# Replacements in a minibinder against an Hsp20/alpha crystallin family protein

The target was an Hsp20/alpha crystallin family protein from the Bacteroidota/Chlorobiota group.

Target sequence: MYFYSNANSGNRSRGGDIFREIETITKEVAGKLKDYFEHVDAPAAVSHLQKQFRPAIDVTQDENNIYVRAEIPGVAKEDINVTMKGNGKIEISGVKTNVIPDTETVVTRGERRFGKFSRELDLPDGVDIDAENITAKFNNGVLLVTLPKSAKHSGVTINIQ

Starting binder sequence: SLKLPPEGIRDLRRQLRRLDNGRDALAARFDGFSGGEQAQAKAQRAELSLLANIIIRILAAQQ

Folding the sequences together gives this model.
Amino acid sequence: MYFYSNANSGNRSRGGDIFREIETITKEVAGKLKDYFEHVDAPAAVSHLQKQFRPAIDVTQDENNIYVRAEIPGVAKEDINVTMKGNGKIEISGVKTNVIPDTETVVTRGERRFGKFSRELDLPDGVDIDAENITAKFNNGVLLVTLPKSAKHSGVTINIQ
Amino acid sequence: SLKLPPEGIRDLRRQLRRLDNGRDALAARFDGFSGGEQAQAKAQRAELSLLANIIIRILAAQQ
């Protein structure tokens, strides 16, 4: 496939050549799909696109940490984003992609949900988060975000004279 | 519902392969990208994935 830029030995992606090749592919495929939708029931096709994957999520805590576990099977960690919002919320977002393993595969049943997902969750009230030490691990399709609590009463001792 | 002729189905499968190859090409290069390029690669992988998901649903409807 020419957009992989394998024609030159030792040549790696330059700023823009791989990205430009991908943009071209994206535009060409989008154009072909637009043509299909002009001759079909567009509301039904759009409704399918709107049935997004929605990860199941638990929020738990102990004395020292808040834990957020999100079930995101079949998604690469590079396609998951975790964002700490300034309003006491955490956002877990990304895109879940179906992978077709061979060129002659016929889809006979499509029950799995795919597409863009975003979950915005309120963190427990009255808990200060040490944002610099937030960690995330992704194992067996489960994202675990650990949010350490800040010591509520730690800090500077103030002496009154 | 939409029913495509065999050549239309073959074309959609071909486009799906192109999208998959693009996602793989970006993944293979990801660690070598700058931080800005990594953000761009994530965005492009998302676009490729959304198009691929559309094609898969169209193909599923060809039953």

All structures were computed, and each effect reported here rests on a predicted assessment of the interface, not on measurement.

## A46M

A46M, in binder helix 2, was predicted to be neutral. Ala46 had only grazed target Val95, whereas methionine lay against both Gly94 and Val95. The longer side chain was accommodated without evident benefit, and the starting design remained the incumbent.

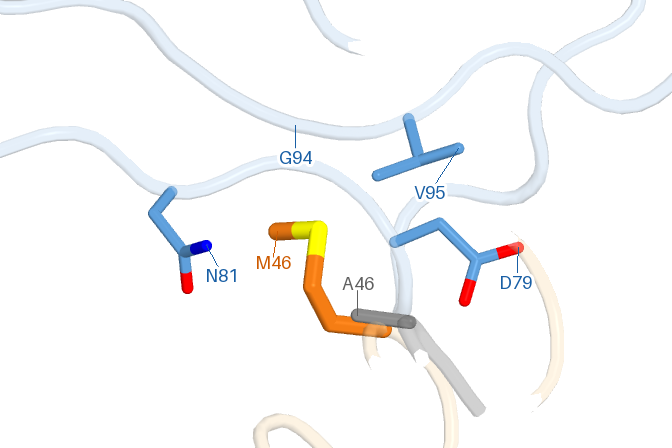
A46M near target Asp79, Asn81, Gly94 and Val95, with the old side chain in gray, the new one in orange and target residues in blue. Only one of the repeated predictions is pictured each time, with dashes for its possible hydrogen bonds; only those that persist from model to model count as bonds in the text.

## L19Y/K42Y

L19Y/K42Y was predicted to be strongly deleterious and was discarded. In helix 1, Leu19 had contacted target Val29; in helix 2, Lys42 had rested against target Glu78 and hydrogen-bonded to Asn81. The mutant could not be placed reliably on the target. Either aromatic ring may have been too bulky, but their effects could not be separated.

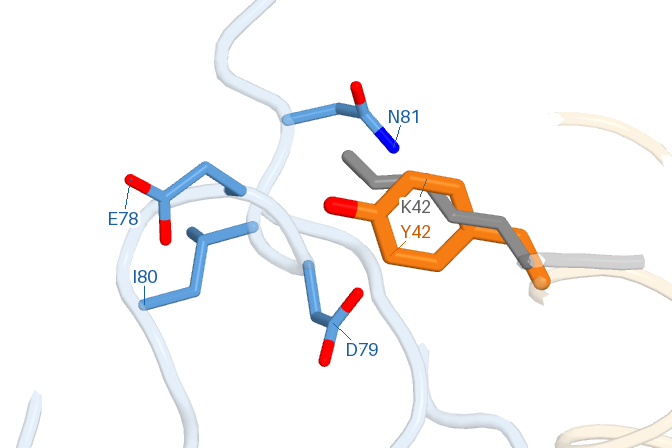
K42Y with target Glu78, Asp79, Ile80 and Asn81.

## L2F/N21M

L2F/N21M scored about level with the incumbent and was not retained. In the binder's N-terminal loop, Leu2 had contacted target Val40, while phenylalanine merely brushed Tyr36. Position 21, in helix 1, made no consistent target contact as either residue, so the added hydrophobic surface apparently found little use.

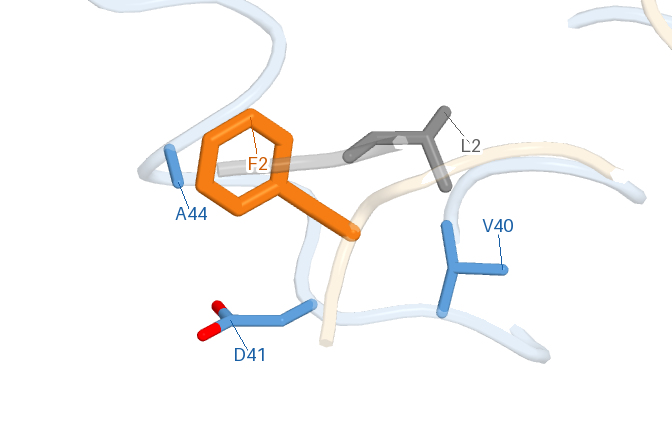
L2F with target Val40, Asp41 and Ala44.

## K42M/L51A

The prediction for K42M/L51A was neutral, leaving the incumbent in place. Met42 preserved the contact with target Glu78 but lost the hydrogen bond to Asn81. In helix 2, Leu51 had sat against target Thr26, Val29 and Ala30, whereas alanine only skimmed Val29 and Leu33. New hydrogen bonds from binder Arg13 and Arg57 to the target backbone may have offset these losses.

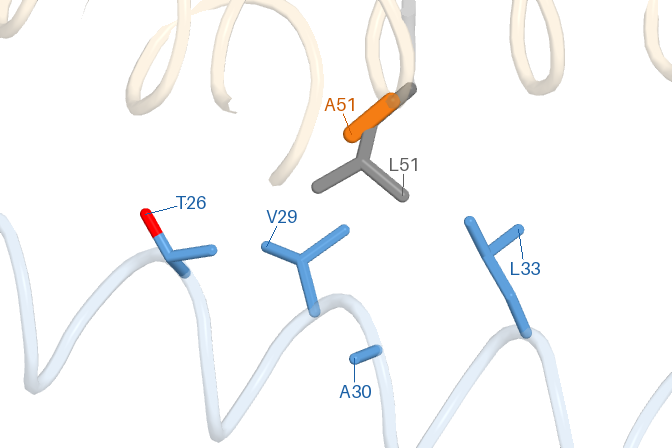
L51A with target Thr26, Val29, Ala30 and Leu33.

## Q40V/E47Q

Q40V/E47Q, both in helix 2, came out neither ahead nor behind in the prediction. Valine contacted target Phe19 as glutamine had, and Gln47 lay more fully against target Thr26 than glutamate did. These modest differences left the incumbent unchanged.

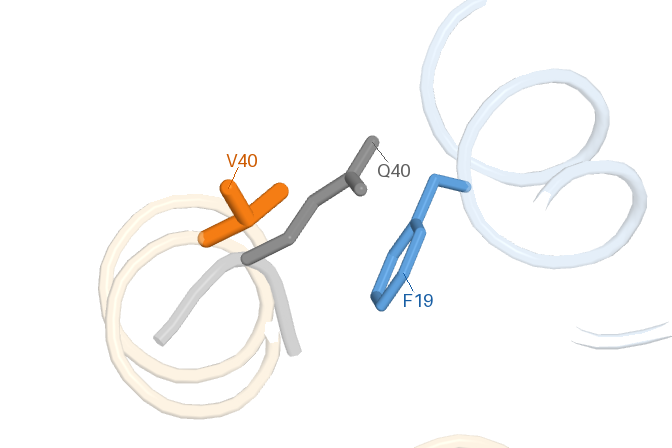
Q40V with target Phe19.

## F30H/R57Q

No appreciable change in binding was predicted for F30H/R57Q, which was set aside. The smaller, more polar histidine in helix 1 gave up most of Phe30's contact with target Glu78. In helix 2, Gln57 reached target Leu49, where arginine had lacked a consistent partner. The loss and gain may have cancelled, or both may have been minor.

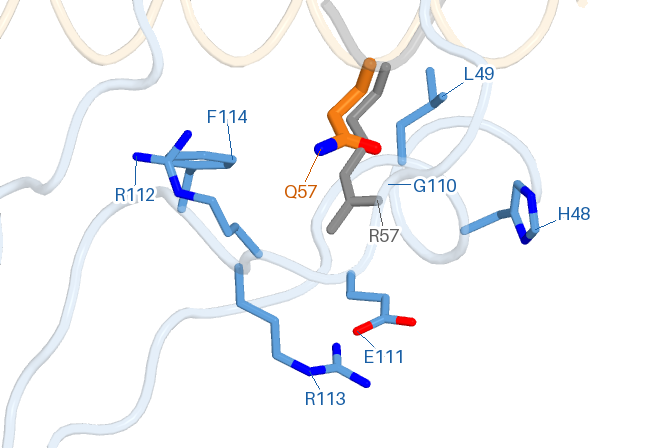
R57Q with target His48, Leu49 and the stretch from Gly110 to Phe114.

## R13E/L59F

R13E/L59F was predicted to be neutral and was not adopted. Arg13, in helix 1, had lightly touched target Thr103 and Glu104, and glutamate kept only a marginal contact with Thr103. Neither residue at position 59, in helix 2, engaged the target consistently. Such peripheral positions could explain the tolerance of a charge reversal and an added ring.

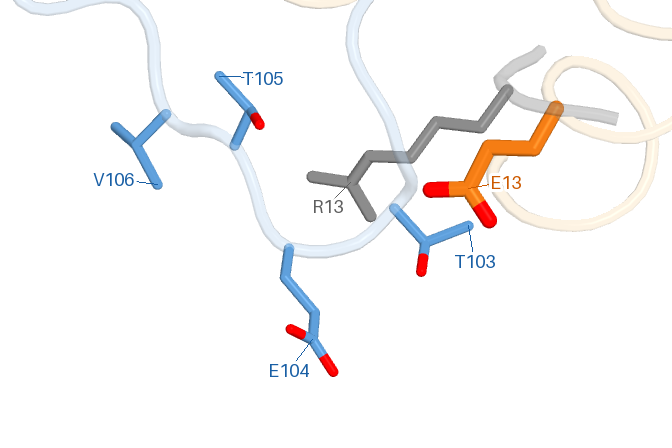
R13E with target Thr103, Glu104, Thr105 and Val106.

## L19H/D20N

L19H/D20N, in helix 1, scored on a par with the incumbent, which stood. His19 kept leucine's contact with target Val29 and added Ile25, so a small ring could fit here. Asn20 hydrogen-bonded to the backbone of target Ile100, which aspartate had only grazed. Elsewhere the changes were mixed: binder Arg14 formed a salt bridge with target Glu28 but approached the like-charged Lys32, and binder Leu51 and Ile55 lost contact with target Ala30 and Leu33, respectively.

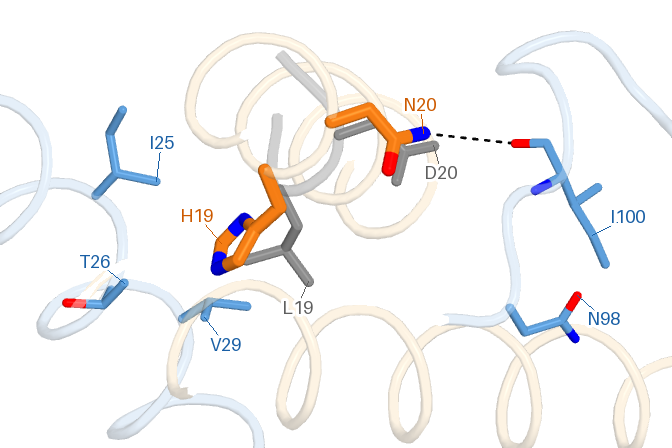
L19H/D20N with target Ile25, Thr26, Val29, Asn98 and Ile100.

## R17M/I54F

R17M/I54F was predicted to bind about as tightly as the incumbent and was not kept. Position 17, in helix 1, had no stable target partner before or after. In helix 2, Phe54 met the same target residues as isoleucine, Leu33 and Phe37, suggesting that this hydrophobic patch accepted either shape.

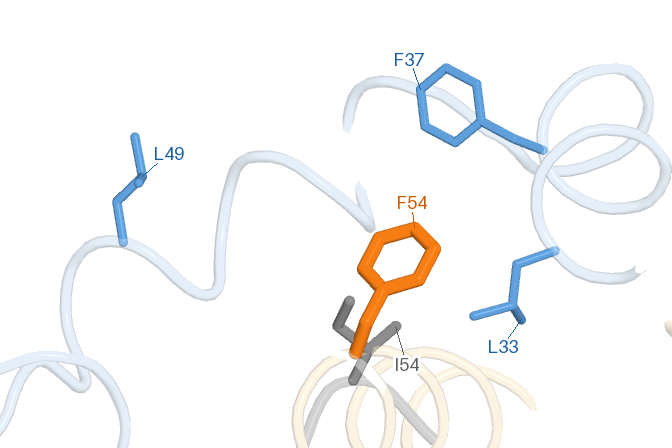
I54F with target Leu33, Phe37 and Leu49.

## R13K/L50D

For R13K/L50D, the predicted effect was again neutral, and the incumbent stayed. Lys13 settled against target Thr103, which arginine had only brushed. In helix 2, Asp50 exchanged leucine's contact with target Val95 for a salt bridge with Lys116. The ion pair may simply have compensated for the lost nonpolar contact.

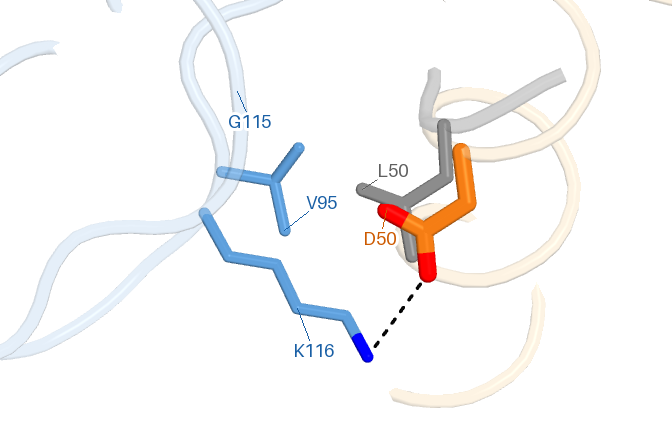
L50D with target Val95, Gly115 and Lys116.

## A25F/F33Y

A25F/F33Y neither improved nor impaired predicted binding and was dropped. In helix 1, Phe25 reached target Met1 and Ile18, where alanine had scarcely met Ile18. In the loop between the binder helices, Tyr33 kept the contact with target Phe19 but lost Ile18, as did binder Arg29. Coverage of Ile18 thus seemed to shift between side chains without net gain.

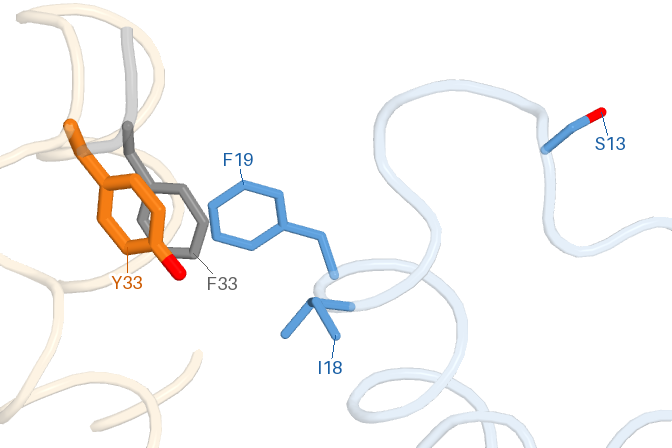
F33Y with target Ser13, Ile18 and Phe19.

## G8Q/L50E

G8Q/L50E was predicted to improve binding and became the incumbent. In helix 1, Gly8 had made no consistent contact, whereas glutamine lay against target Tyr36; it also favors a helix more than glycine does. Glu50 retained the contact with target Val95 that the shorter aspartate had lost. Binder Leu2 and Leu4 moved onto target Phe37, while Leu4 left Tyr36 and binder Ile54 lost Leu33 and Phe37. Gln8 offered a plausible explanation, but neither replacement was tested alone.

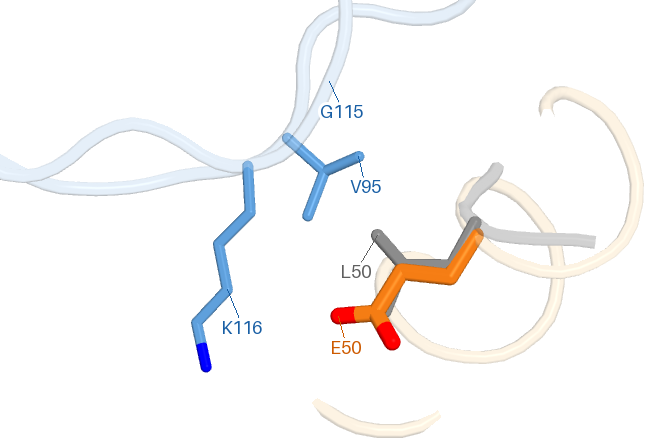
L50E with target Val95, Gly115 and Lys116.

## R18K/N53P

R18K/N53P scored far below the incumbent and was rejected. In helix 1, Lys18 kept arginine's salt bridge with target Glu28 but lost the contact with Ile25. In helix 2, Asn53 had hydrogen-bonded to the backbone of target Lys96 and Asn98, whereas proline only skimmed Val95 and Thr97. Binder Arg23, Lys42 and Ser49 also lost interactions with target Asp79, Glu78 and Thr97, respectively. Proline cannot donate hydrogen bonds and may have distorted the helix, although Lys18 could also have contributed.

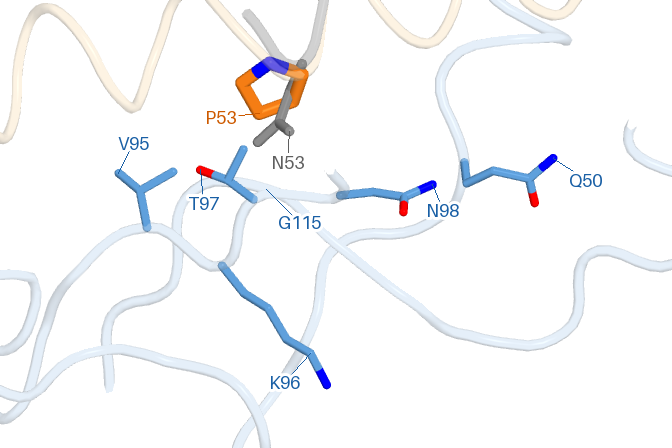
N53P with target Gln50, Val95, Lys96, Thr97, Asn98 and Gly115.

## D11F/A46I

D11F/A46I came out behind in the prediction and was not retained. Asp11, in helix 1, had formed a salt bridge with target Lys32 and a hydrogen bond with Tyr36; phenylalanine merely rested against Lys32. The binder's Gln8 also left Tyr36, and its Leu2 and Leu4 left Phe37. Ile46 made fuller contact with target Val95 than alanine, as methionine had. The lost polar interactions were the likelier cause, though a cost from the branched isoleucine was not excluded.

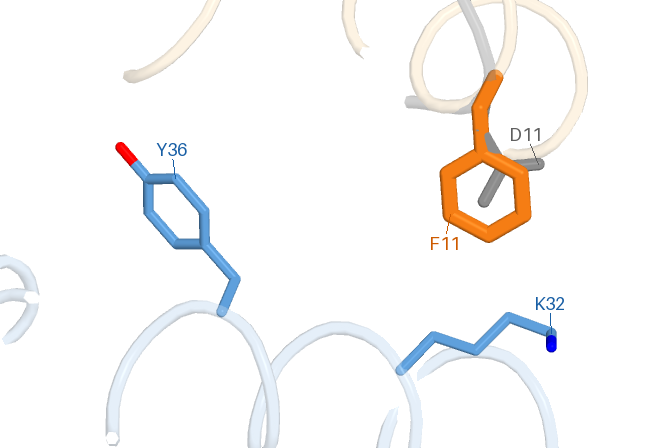
D11F with target Lys32 and Tyr36.

## L51Q/R57P

L51Q/R57P was predicted to bind more tightly, and both replacements were carried forward. Gln51 kept leucine's contacts with target Thr26 and Val29, lost Ala30 and added a hydrogen bond to the Thr26 backbone. Pro57 stayed against target Val46 and Gln50, but gave up the contact and backbone hydrogen bond that arginine made with Leu49 in the incumbent. Binder Ile54 regained target Leu33, and binder Ile58 reached Val46. Proline may have usefully reshaped the late part of helix 2, but its effect was not separated from that of Gln51.

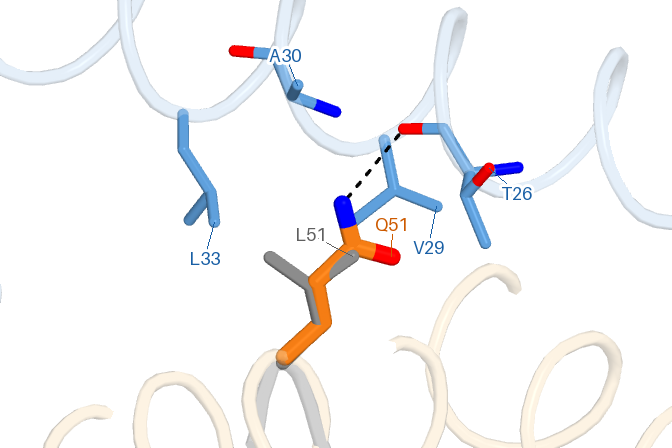
L51Q with target Thr26, Val29, Ala30 and Leu33.

## Q62N

Q62N, at the end of helix 2, was predicted to be beneficial and became the incumbent. Neither amide contacted the target consistently, so direct contacts did not explain the gain. The effect may have been indirect: binder Gln63 hydrogen-bonded to the backbone of target Val107, and binder Leu4 and Leu16 recovered their contacts with target Tyr36 and Ile100, respectively.

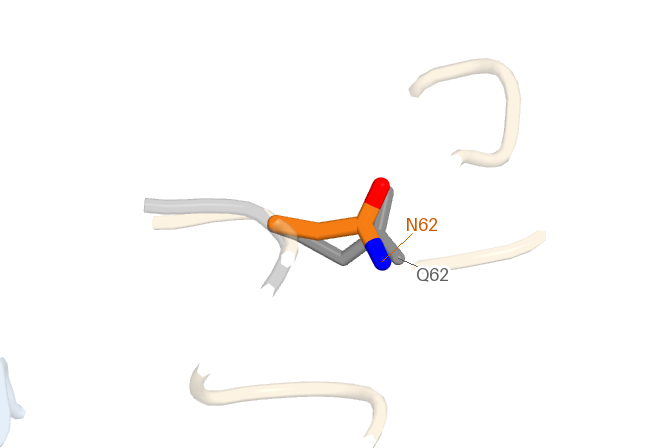
Q62N, with no target residue close enough to be drawn.

## Q40R/L48Q

Q40R/L48Q was predicted to impair binding severely and was discarded. Arg40 still contacted target Phe19, as glutamine and valine had. In helix 2, Leu48 had lain against target Ile22 and Thr26, which glutamine hardly reached. Binder Gln44 lost its hydrogen bond to the Phe19 backbone, and binder Leu16 and Arg23 lost target Ile100 and Thr97, respectively. Weakened hydrophobic packing at position 48 was a plausible cause, but the arginine may have shared responsibility.

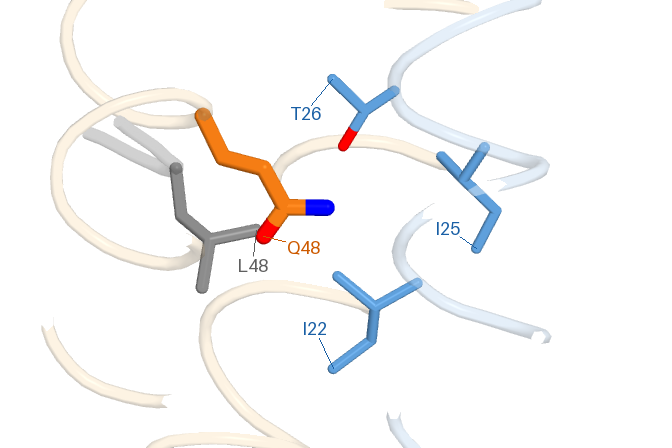
L48Q with target Ile22, Ile25 and Thr26.

## K42I

K42I scored below the incumbent, which was kept. Lys42 had contacted target Glu78 and hydrogen-bonded to Asn81 and the Ile80 backbone; isoleucine only grazed Glu78 and Asn81. Because methionine had been tolerated alongside L51A without such bonds, the shorter, branched shape may have mattered as well as the missing amino group.

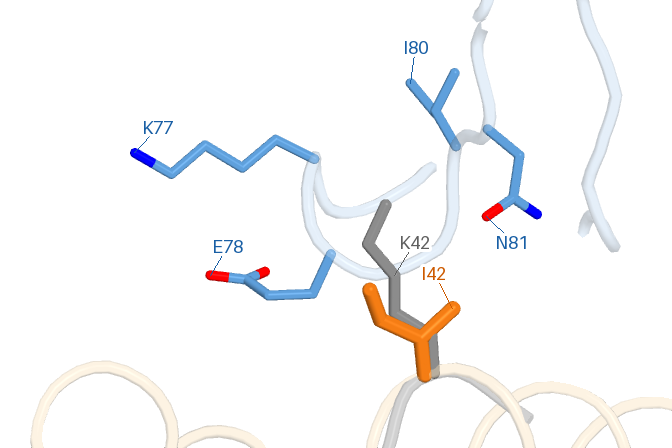
K42I with target Lys77, Glu78, Ile80 and Asn81.

## Final design

The best design carried G8Q/L50E/L51Q/R57P/Q62N. It scored far above the starting binder, and its interface was predicted with confidence.

Final binder sequence: SLKLPPEQIRDLRRQLRRLDNGRDALAARFDGFSGGEQAQAKAQRAELSEQANIIIPILAANQ

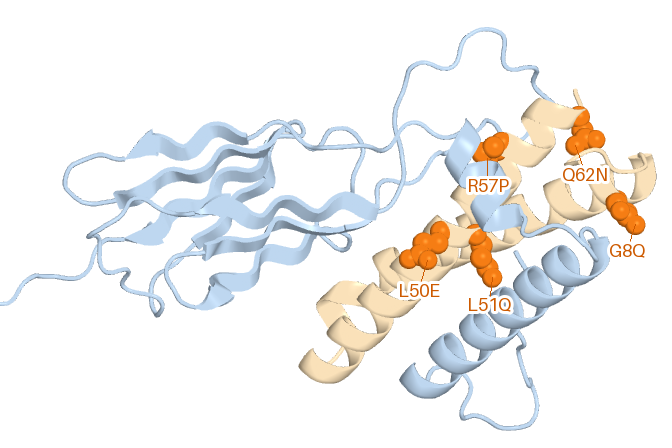
The final complex, with the target in pale blue, the binder in pale orange and side chains that differ from the start as orange spheres.

## What the predictions favored

The predictions favored nonpolar coverage of the target's helical surface. Binder Leu26, Phe33 and Leu48 together covered target Ile18, Phe19 and Ile22, while binder Leu2, Leu4, Ile54 and Ile58 covered target Leu33, Tyr36, Phe37 and Val46. Glutamine appeared suitable at binder positions 8 and 51, where it could lie against target Tyr36 or bond to the Thr26 backbone.

Polar anchors were also favored: an acid at binder position 11 for target Lys32 and Tyr36, a base at 18 for target Glu28, and an amide at 53 for the target's Lys96 and Asn98 backbone. Position 42 appeared to need a long, flexible side chain such as lysine beside target Glu78 and Asn81. Outside these anchors, Asn62 helped, while Glu50 and Pro57 belonged to beneficial pairs.

The predictions argued against isoleucine at binder position 42. Evidence from pairs alone also cautioned against phenylalanine at 11, glutamine at 48, proline at 53, and tyrosines at 19 and 42 together. Added hydrophobic bulk at positions 17, 21, 25, 46 and 59 brought no predicted gain in the mutants examined.